# Side-chain swaps in a minibinder against Gp37

The target is the Gp37 protein from Negativicutes.

Target sequence: MIIPERLINCLKKEIEIAVKDYRLKAENQEDKPVTVYAQHIPDENFDNDSYYPLVIVSLQKVEDAELSEGNGSTATIGLTIGVHGEDELAWMDLLSIMERIRQRVLIFRKLDKRFRLLLLTKWETIEAQPYPFWFGYGTLVYQIAQPNEQMDWDNVKIKMEDTSNE

Starting binder: SPSEEEVRERMLRDYEGINPFFLNVALKSVADQAERNGVEFKSVEEFQREVLKLLRILAKVQGFEFRRRN

All structures and binding outcomes here are computed predictions, not measurements.

## N24R and V25E

Problem: On binder helix 2, N24 grazes target F46, and V25 packs against target P130, F133 and F135. Is N24R with V25E predicted to strengthen or weaken binding?

Solution: It is predicted to weaken it, so the starting binder remains the parent sequence. The model cannot place the variant reliably. Glutamate may be costly to bury among nonpolar rings, though arginine could also contribute.

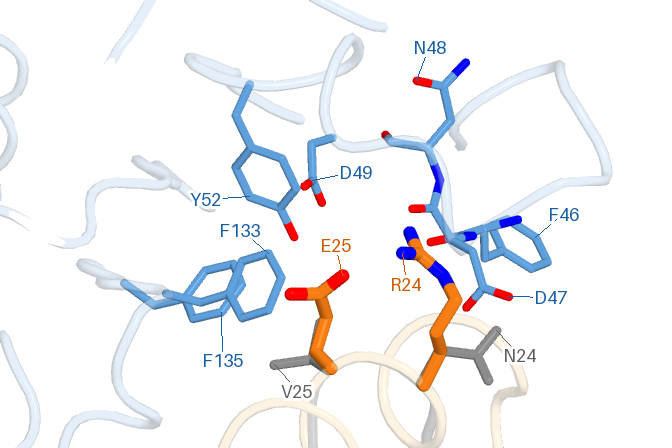
V25E and N24R overlaid on the parent's pose near target F46, F133 and F135, with old side chains gray, new ones orange and target residues blue. Here and below, any dashes link polar atoms that lie close in one sampled model; the text goes by what most predictions agree on, which may be fewer bonds.

## R36H and I57L

Problem: Binder R36, on helix 2, packs against and hydrogen-bonds to target Y131. Binder I57, on helix 3, brushes target I126 and A128. Do R36H and I57L help or harm predicted binding?

Solution: They harm it. No convincing complex emerges, and the parent stays. The shorter histidine may fail to reach target Y131.

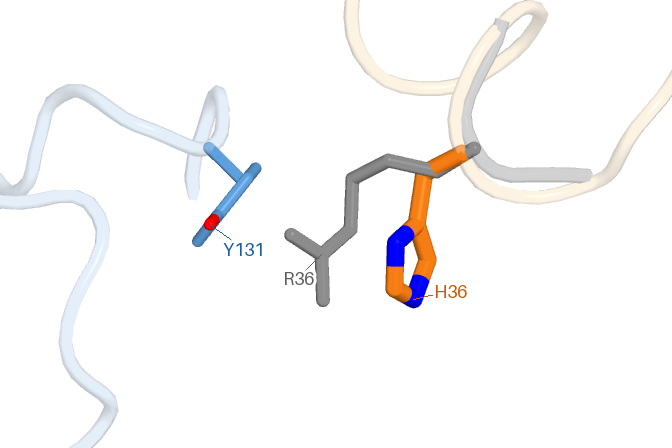
R36H overlaid on the parent's pose beside target Y131.

## F21T and Q33V

Problem: Along binder helix 2, F21 contacts target I41, F46 and F135, while Q33 rests on target Y131. Should we expect F21T with Q33V to boost binding?

Solution: No, expect a decline, which leaves the parent in place. The binding position becomes uncertain. Threonine probably covers too little nonpolar surface, and both new residues branch close to the backbone, which helices disfavor.

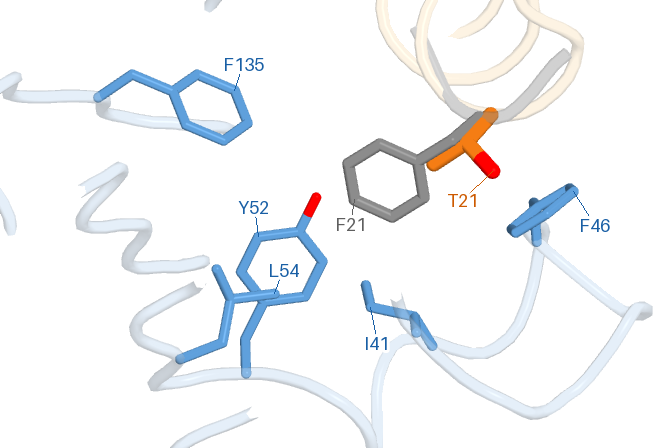
F21T overlaid on the parent's pose near target I41, F46 and F135.

## P20K and D32Y

Problem: In binder helix 2, P20 lightly contacts target F46, and D32 lies against target P132. Are P20K and D32Y predicted to strengthen or weaken binding?

Solution: They are predicted to strengthen it greatly, and both enter the parent sequence. Binder Y32 packs against target E86, Y131 and P132 and hydrogen-bonds to E86. Binder Q33 gains a hydrogen bond to target Y131's backbone. Trading a negative charge near a glutamate for a hydrogen-bonding ring plausibly helps. Binder K20 has no lasting contact, but removing proline could matter too.

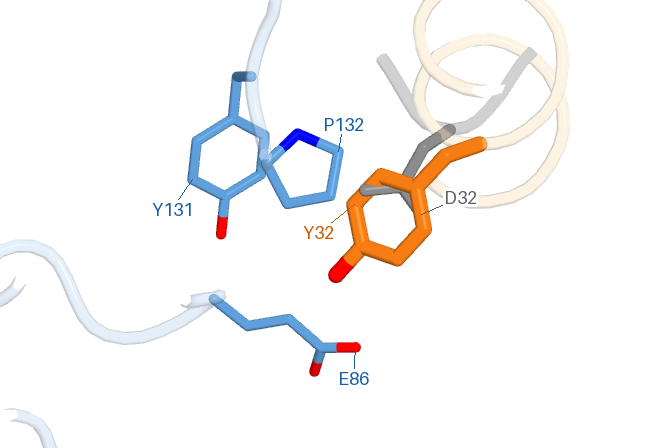
D32Y beside target E86, Y131 and P132.

## F22Y and K28W

Problem: Binder F22 packs against target T80 and F135. Further along helix 2, K28 contacts target F46 and F133 and forms a salt bridge with target D49. Do F22Y and K28W help or harm predicted binding?

Solution: They harm it severely, and neither is kept. The model finds no dependable arrangement. Tryptophan cannot form the salt bridge and may crowd the nearby rings, although this design cannot separate the two swaps.

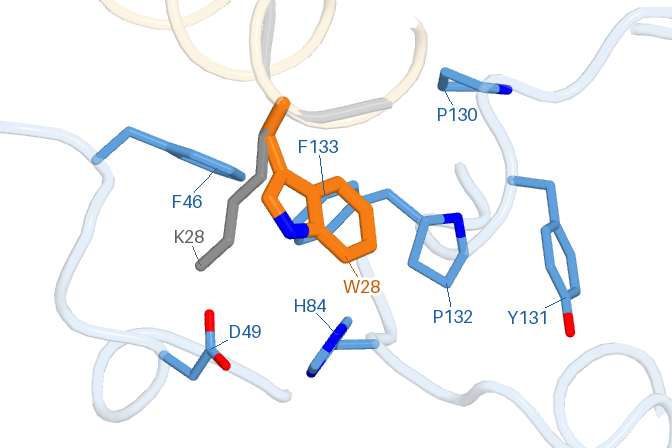
K28W overlaid on the parent's pose near target F46, D49 and F133.

## F21W and Y32R

Problem: Binder F21 now touches target I41, Y52, L54 and F135, while binder Y32 bonds to target E86 and lies against Y131 and P132. Should we expect F21W with Y32R to boost binding?

Solution: No, expect little change; the parent stands. Binder W21 keeps most of the packing, reaches target I56 and hydrogen-bonds to target Y52. Binder R32 retains its packing partners and forms a salt bridge with target E86. Binder Q33 and R36 lose their hydrogen bonds to target Y131, so gains and losses may cancel.

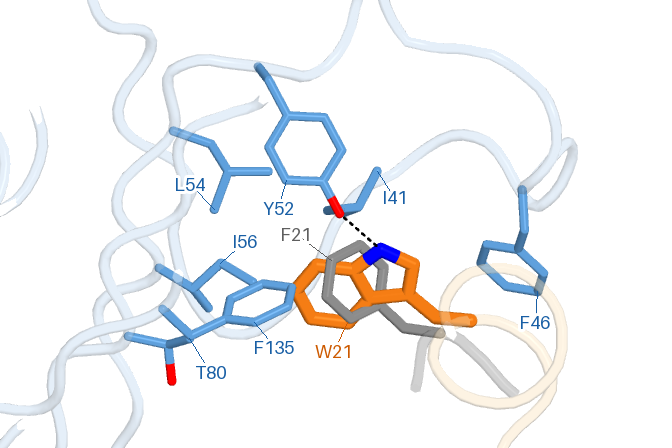
F21W among target I41, Y52, L54, I56 and F135.

## V25A and L58F

Problem: Binder V25 nestles among target F46, P130, F133 and F135, and L58 on binder helix 3 also touches target P130. Are V25A and L58F predicted to strengthen or weaken binding?

Solution: They are predicted to weaken it sharply, and both are dropped. No reliable pose results. Alanine may leave a cavity, while phenylalanine may overfill the space beside the target's proline.

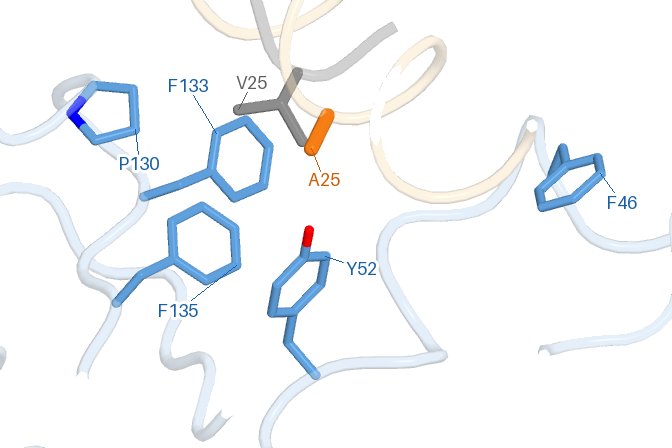
V25A near target F46, P130, F133 and F135.

## S29K, R36Y and L54F

Problem: Binder S29 hydrogen-bonds to the backbone of target P130 and Y131, and binder R36 bonds to target Y131. Binder S29 and L54, the latter on helix 3, both pack against target P130. Do S29K, R36Y and L54F help or harm predicted binding?

Solution: They harm it greatly, so the parent stays. The binder shifts: its K29 lies along target A128, Q129 and P130 without serine's hydrogen bonds, its Y36 has no stable partner, and its F54 meets target I126. Binder V25 and K28 leave target F133. The larger side chains probably disrupt a close fit against this loop.

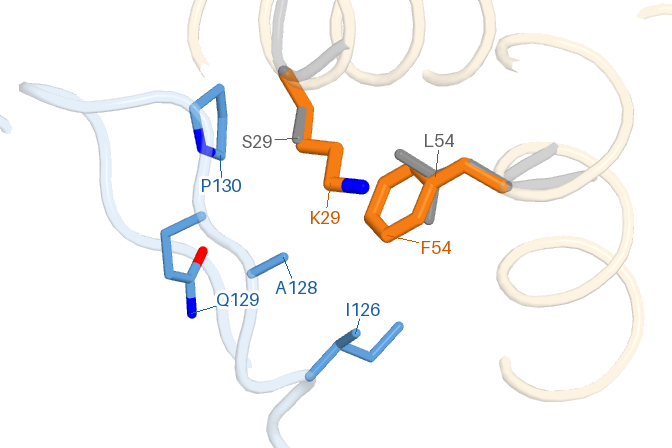
S29K and L54F near target I126, A128, Q129 and P130, with the old binder overlaid on the new pose.

## L54F and V61I

Problem: On binder helix 3, L54 touches target P130, and V61 touches target I126 and Y137. Should we expect L54F with V61I to boost binding?

Solution: No, expect a decline; the parent is retained. Both new residues keep the same partners, but binder L58 loses contact with target P130. The added bulk may hold the helix slightly away.

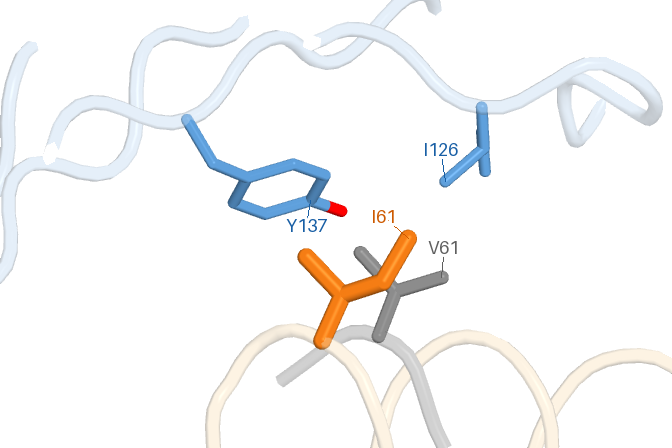
V61I beside target I126 and Y137.

## F21M and V25E

Problem: Binder F21 contacts target I41, Y52, L54 and F135. One helical turn away, V25 contacts target F46, P130, F133 and F135. Are F21M and V25E predicted to strengthen or weaken binding?

Solution: They are predicted to weaken it substantially, and the parent stays. No trustworthy complex forms in the model. A second setback involving V25E suggests that this nonpolar site resists charge, though methionine's share is unknown.

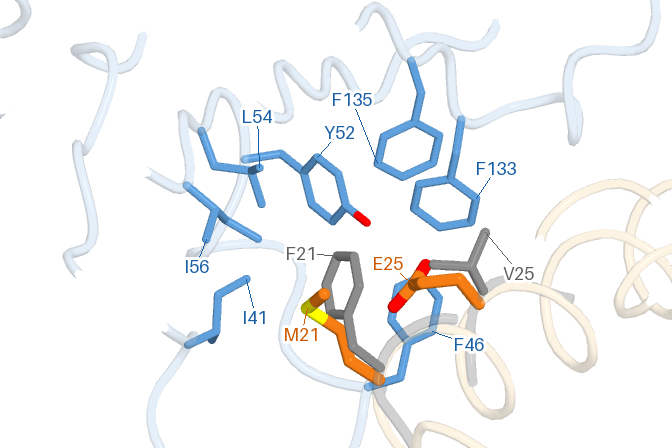
F21M and V25E overlaid on the parent's pose near target I41, F46, F133 and F135.

## V25P and L54M

Problem: Binder V25 and L54 both touch target P130, with V25 also meeting target F46, F133 and F135. Do V25P and L54M help or harm predicted binding?

Solution: They harm it badly and are discarded. The binder's placement is unresolved. Proline lacks the backbone hydrogen needed within a helix, so it may distort helix 2.

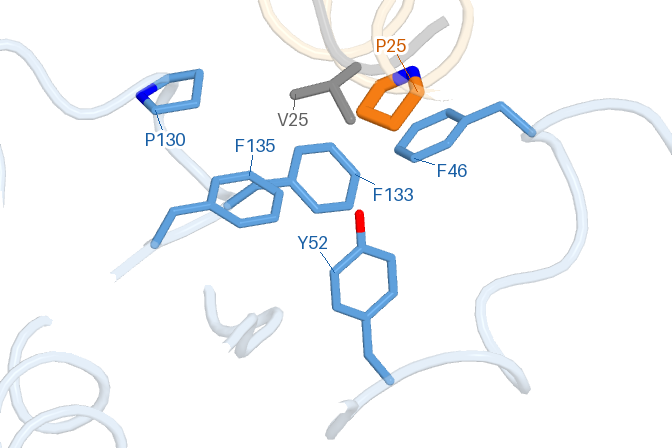
V25P overlaid on the parent's pose near target P130, F133 and F135.

## E4R, D14E and F22Y

Problem: E4 and D14, on binder helix 1, make no persistent target contact. Binder F22 packs against target T80 and F135. Should we expect E4R, D14E and F22Y to boost binding?

Solution: Yes, a boost is likely, and all three join the parent sequence. The pose shifts, with binder Y22 hydrogen-bonding to target T80 and binder R8 forming a salt bridge with target E44. Binder V25 and K28 leave target F133. Binder R4 and E14 still lack steady partners, so any contribution is probably indirect. Tyrosine's acceptability here points toward K28W as the earlier difficulty.

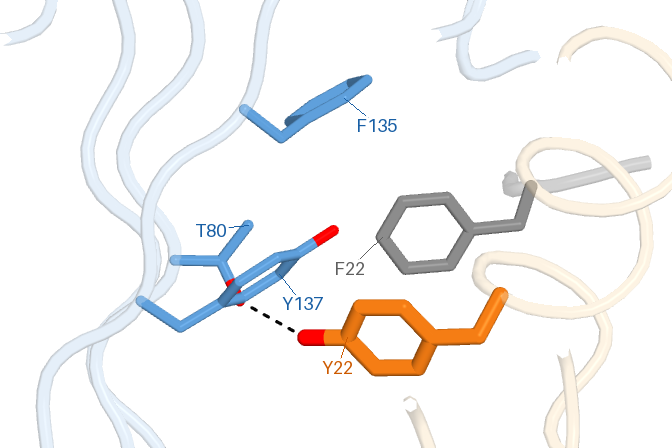
F22Y near target T80, F135 and Y137.

## V25M and Q62F

Problem: Binder V25 now touches target F46, P130 and F135. Q62, on binder helix 3, packs against target Y137 and makes backbone-mediated hydrogen bonds with target Q60 and L79. Are V25M and Q62F predicted to strengthen or weaken binding?

Solution: They are predicted to weaken it markedly, leaving the parent unchanged. Binder M25 keeps valine's partners, but binder F21 loses target F135. Binder F62 packs against target S58 and G78, keeping the bond to Q60 but losing the one to L79. Methionine may displace its neighbor, and phenylalanine cannot replace glutamine's polar tip.

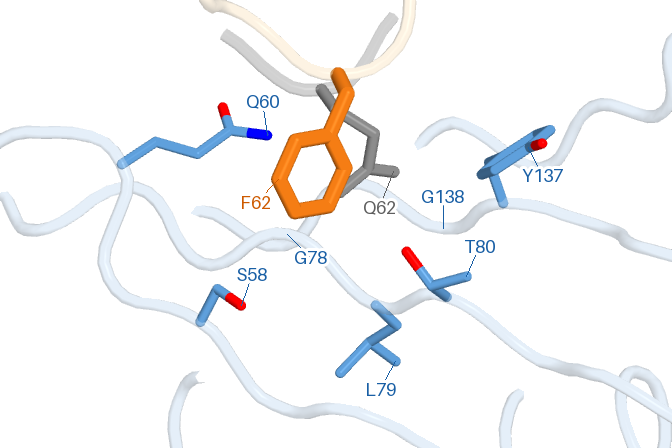
Q62F near target S58, Q60, G78, L79 and Y137.

## Y22F and G63K

Problem: Binder Y22 hydrogen-bonds to target T80. G63, in the loop after binder helix 3, skims target Q60. Do Y22F and G63K help or harm predicted binding?

Solution: They help, and this design becomes the parent sequence. Binder F22 again packs against target T80 and F135, while binder K63 forms a salt bridge with target E124 and lies against target Y137. The pose shifts, restoring binder V25's contact with target F133 and binder K28's bridge to target D49, though binder R8's bridge disappears. Lysine plausibly adds an anchor that glycine cannot provide, but either swap could drive the gain.

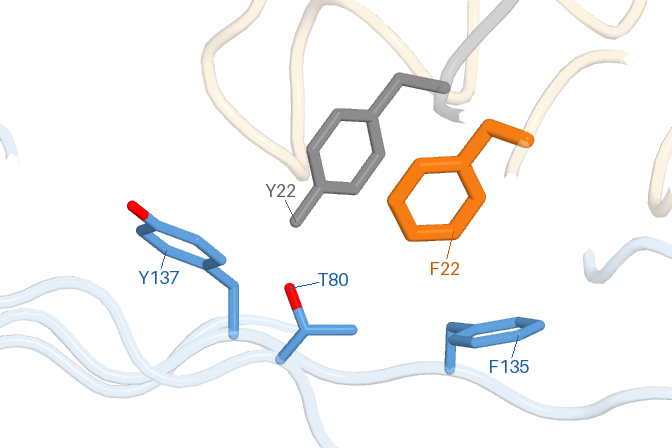
Y22F near target T80, F135 and Y137.

## K20R and V61W

Problem: Binder K20 only grazes target D43 and F46, and binder V61 rests on target I126. Should we expect K20R with V61W to boost binding?

Solution: No, expect a decline, so neither is kept. Binder R20 gains a salt bridge with target D43, and binder W61 still touches target I126. However, binder F22 and Q62 lose packing against target T80, and Q62 loses its bond to target G136's backbone. Tryptophan may wedge the surfaces apart.

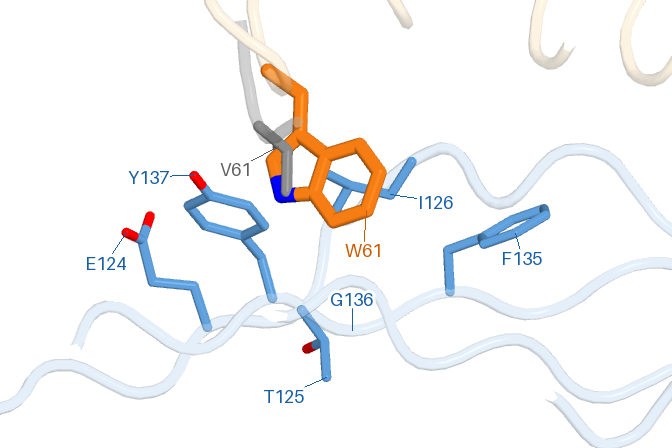
V61W near target I126, G136 and Y137.

## K20Y, V25E and K63R

Problem: Binder K20 brushes target D43 and F46, binder V25 contacts target P130, F133 and F135, and binder K63 pairs with target E124 while touching Y137. Are K20Y, V25E and K63R predicted to strengthen or weaken binding?

Solution: They are predicted to weaken it greatly; the parent stays. As with the earlier V25E designs, the model cannot settle on a pose, making buried charge the leading suspect.

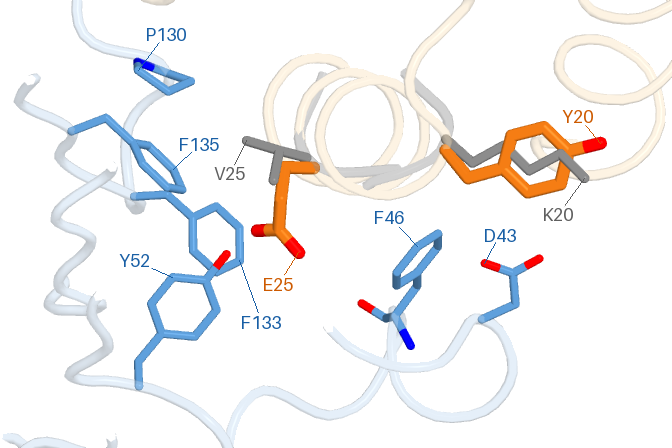
V25E and K20Y overlaid on the parent's pose near target D43, F46, F133 and F135.

## K20R, F21M and K63R

Problem: Binder K20 lies at the edge of target D43 and F46, binder F21 packs against target I41, F46, L54 and F135, and binder K63 contacts target E124 and Y137. Do K20R, F21M and K63R help or harm predicted binding?

Solution: Neither, really, so the parent is kept. Binder R20 packs against target F46, binder M21 touches target I41 and I56, and binder R63 preserves lysine's interactions. Conserving charge and nonpolar character may suffice. The tolerance of F21M and K63R further implicates V25E in their earlier designs.

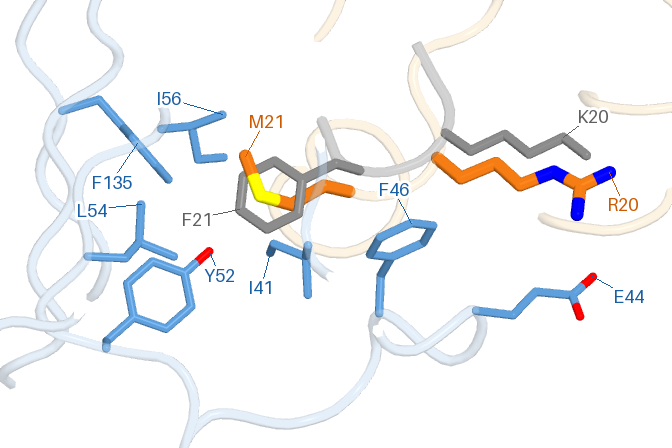
F21M and K20R near target I41, F46 and I56.

## K28M, L54K and K63N

Problem: Binder K28 bonds to target D47's backbone, pairs with target D49 and touches target F133. Binder L54 packs against target P130, and binder K63 contacts target E124 and Y137. Should we expect K28M, L54K and K63N to boost binding?

Solution: No, expect a steep decline; the parent stands. In a shifted pose, binder M28 packs against target F46, F133 and F135, binder K54 bonds to the backbone of target E127 and A128, and binder N63 makes only glancing contact. Binder F21 leaves target I41, L54 and F135. Losing both lysine salt bridges and this packing probably outweighs the new contacts.

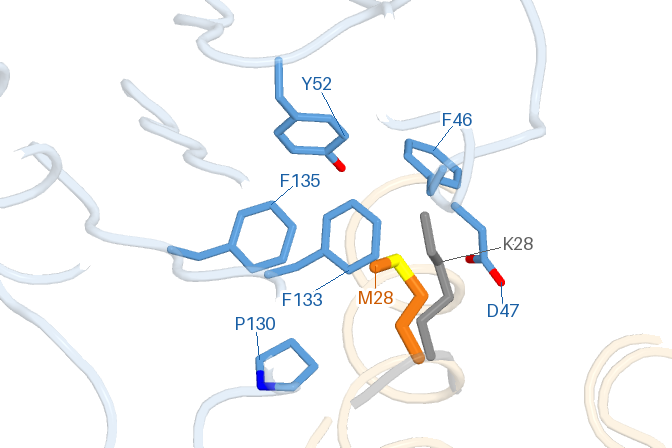
K28M near target F46, D47, F133 and F135, with the old binder overlaid on the new pose.

## What the target favors

The best design carries E4R, D14E, P20K, D32Y and G63K. Its modelled interface is confident, and its predicted binding is far better than the starting binder's.

Final binder: SPSREEVRERMLREYEGINKFFLNVALKSVAYQAERNGVEFKSVEEFQREVLKLLRILAKVQKFEFRRRN

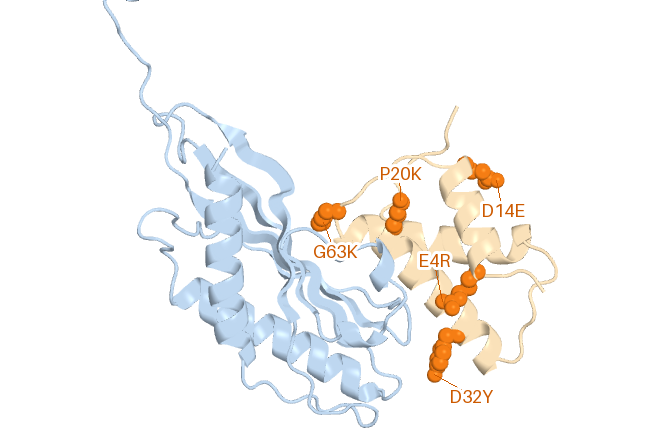
The whole final complex, with the target pale blue, the binder pale orange and side chains that differ from the start as orange spheres.

The predictions favor a nonpolar core on binder helix 2, where F21, F22 and V25 all meet target F135. Binder position 21 accepts tryptophan or methionine in the combinations tried, and position 22 can take tyrosine. Valine looks best at 25, since every design replacing it fares worse.

Around this core, the predictions favor binder S29, Q33 and R36 for hydrogen bonds to the target's P130–Y131 loop, and tyrosine, or perhaps arginine, at binder position 32 facing target E86. Binder K28 supplies positive charge for target D49, as lysine or arginine at 63 does for target E124. Helix 3 appears to need moderately sized nonpolar residues at 54, 58 and 61, followed by polar Q62.

Because the swaps come in groups, individual effects remain inferences. The predictions argue against charge or proline at binder position 25, extra bulk at 29, 54, 58 or 61, and removing the positive charges at 28 and 63.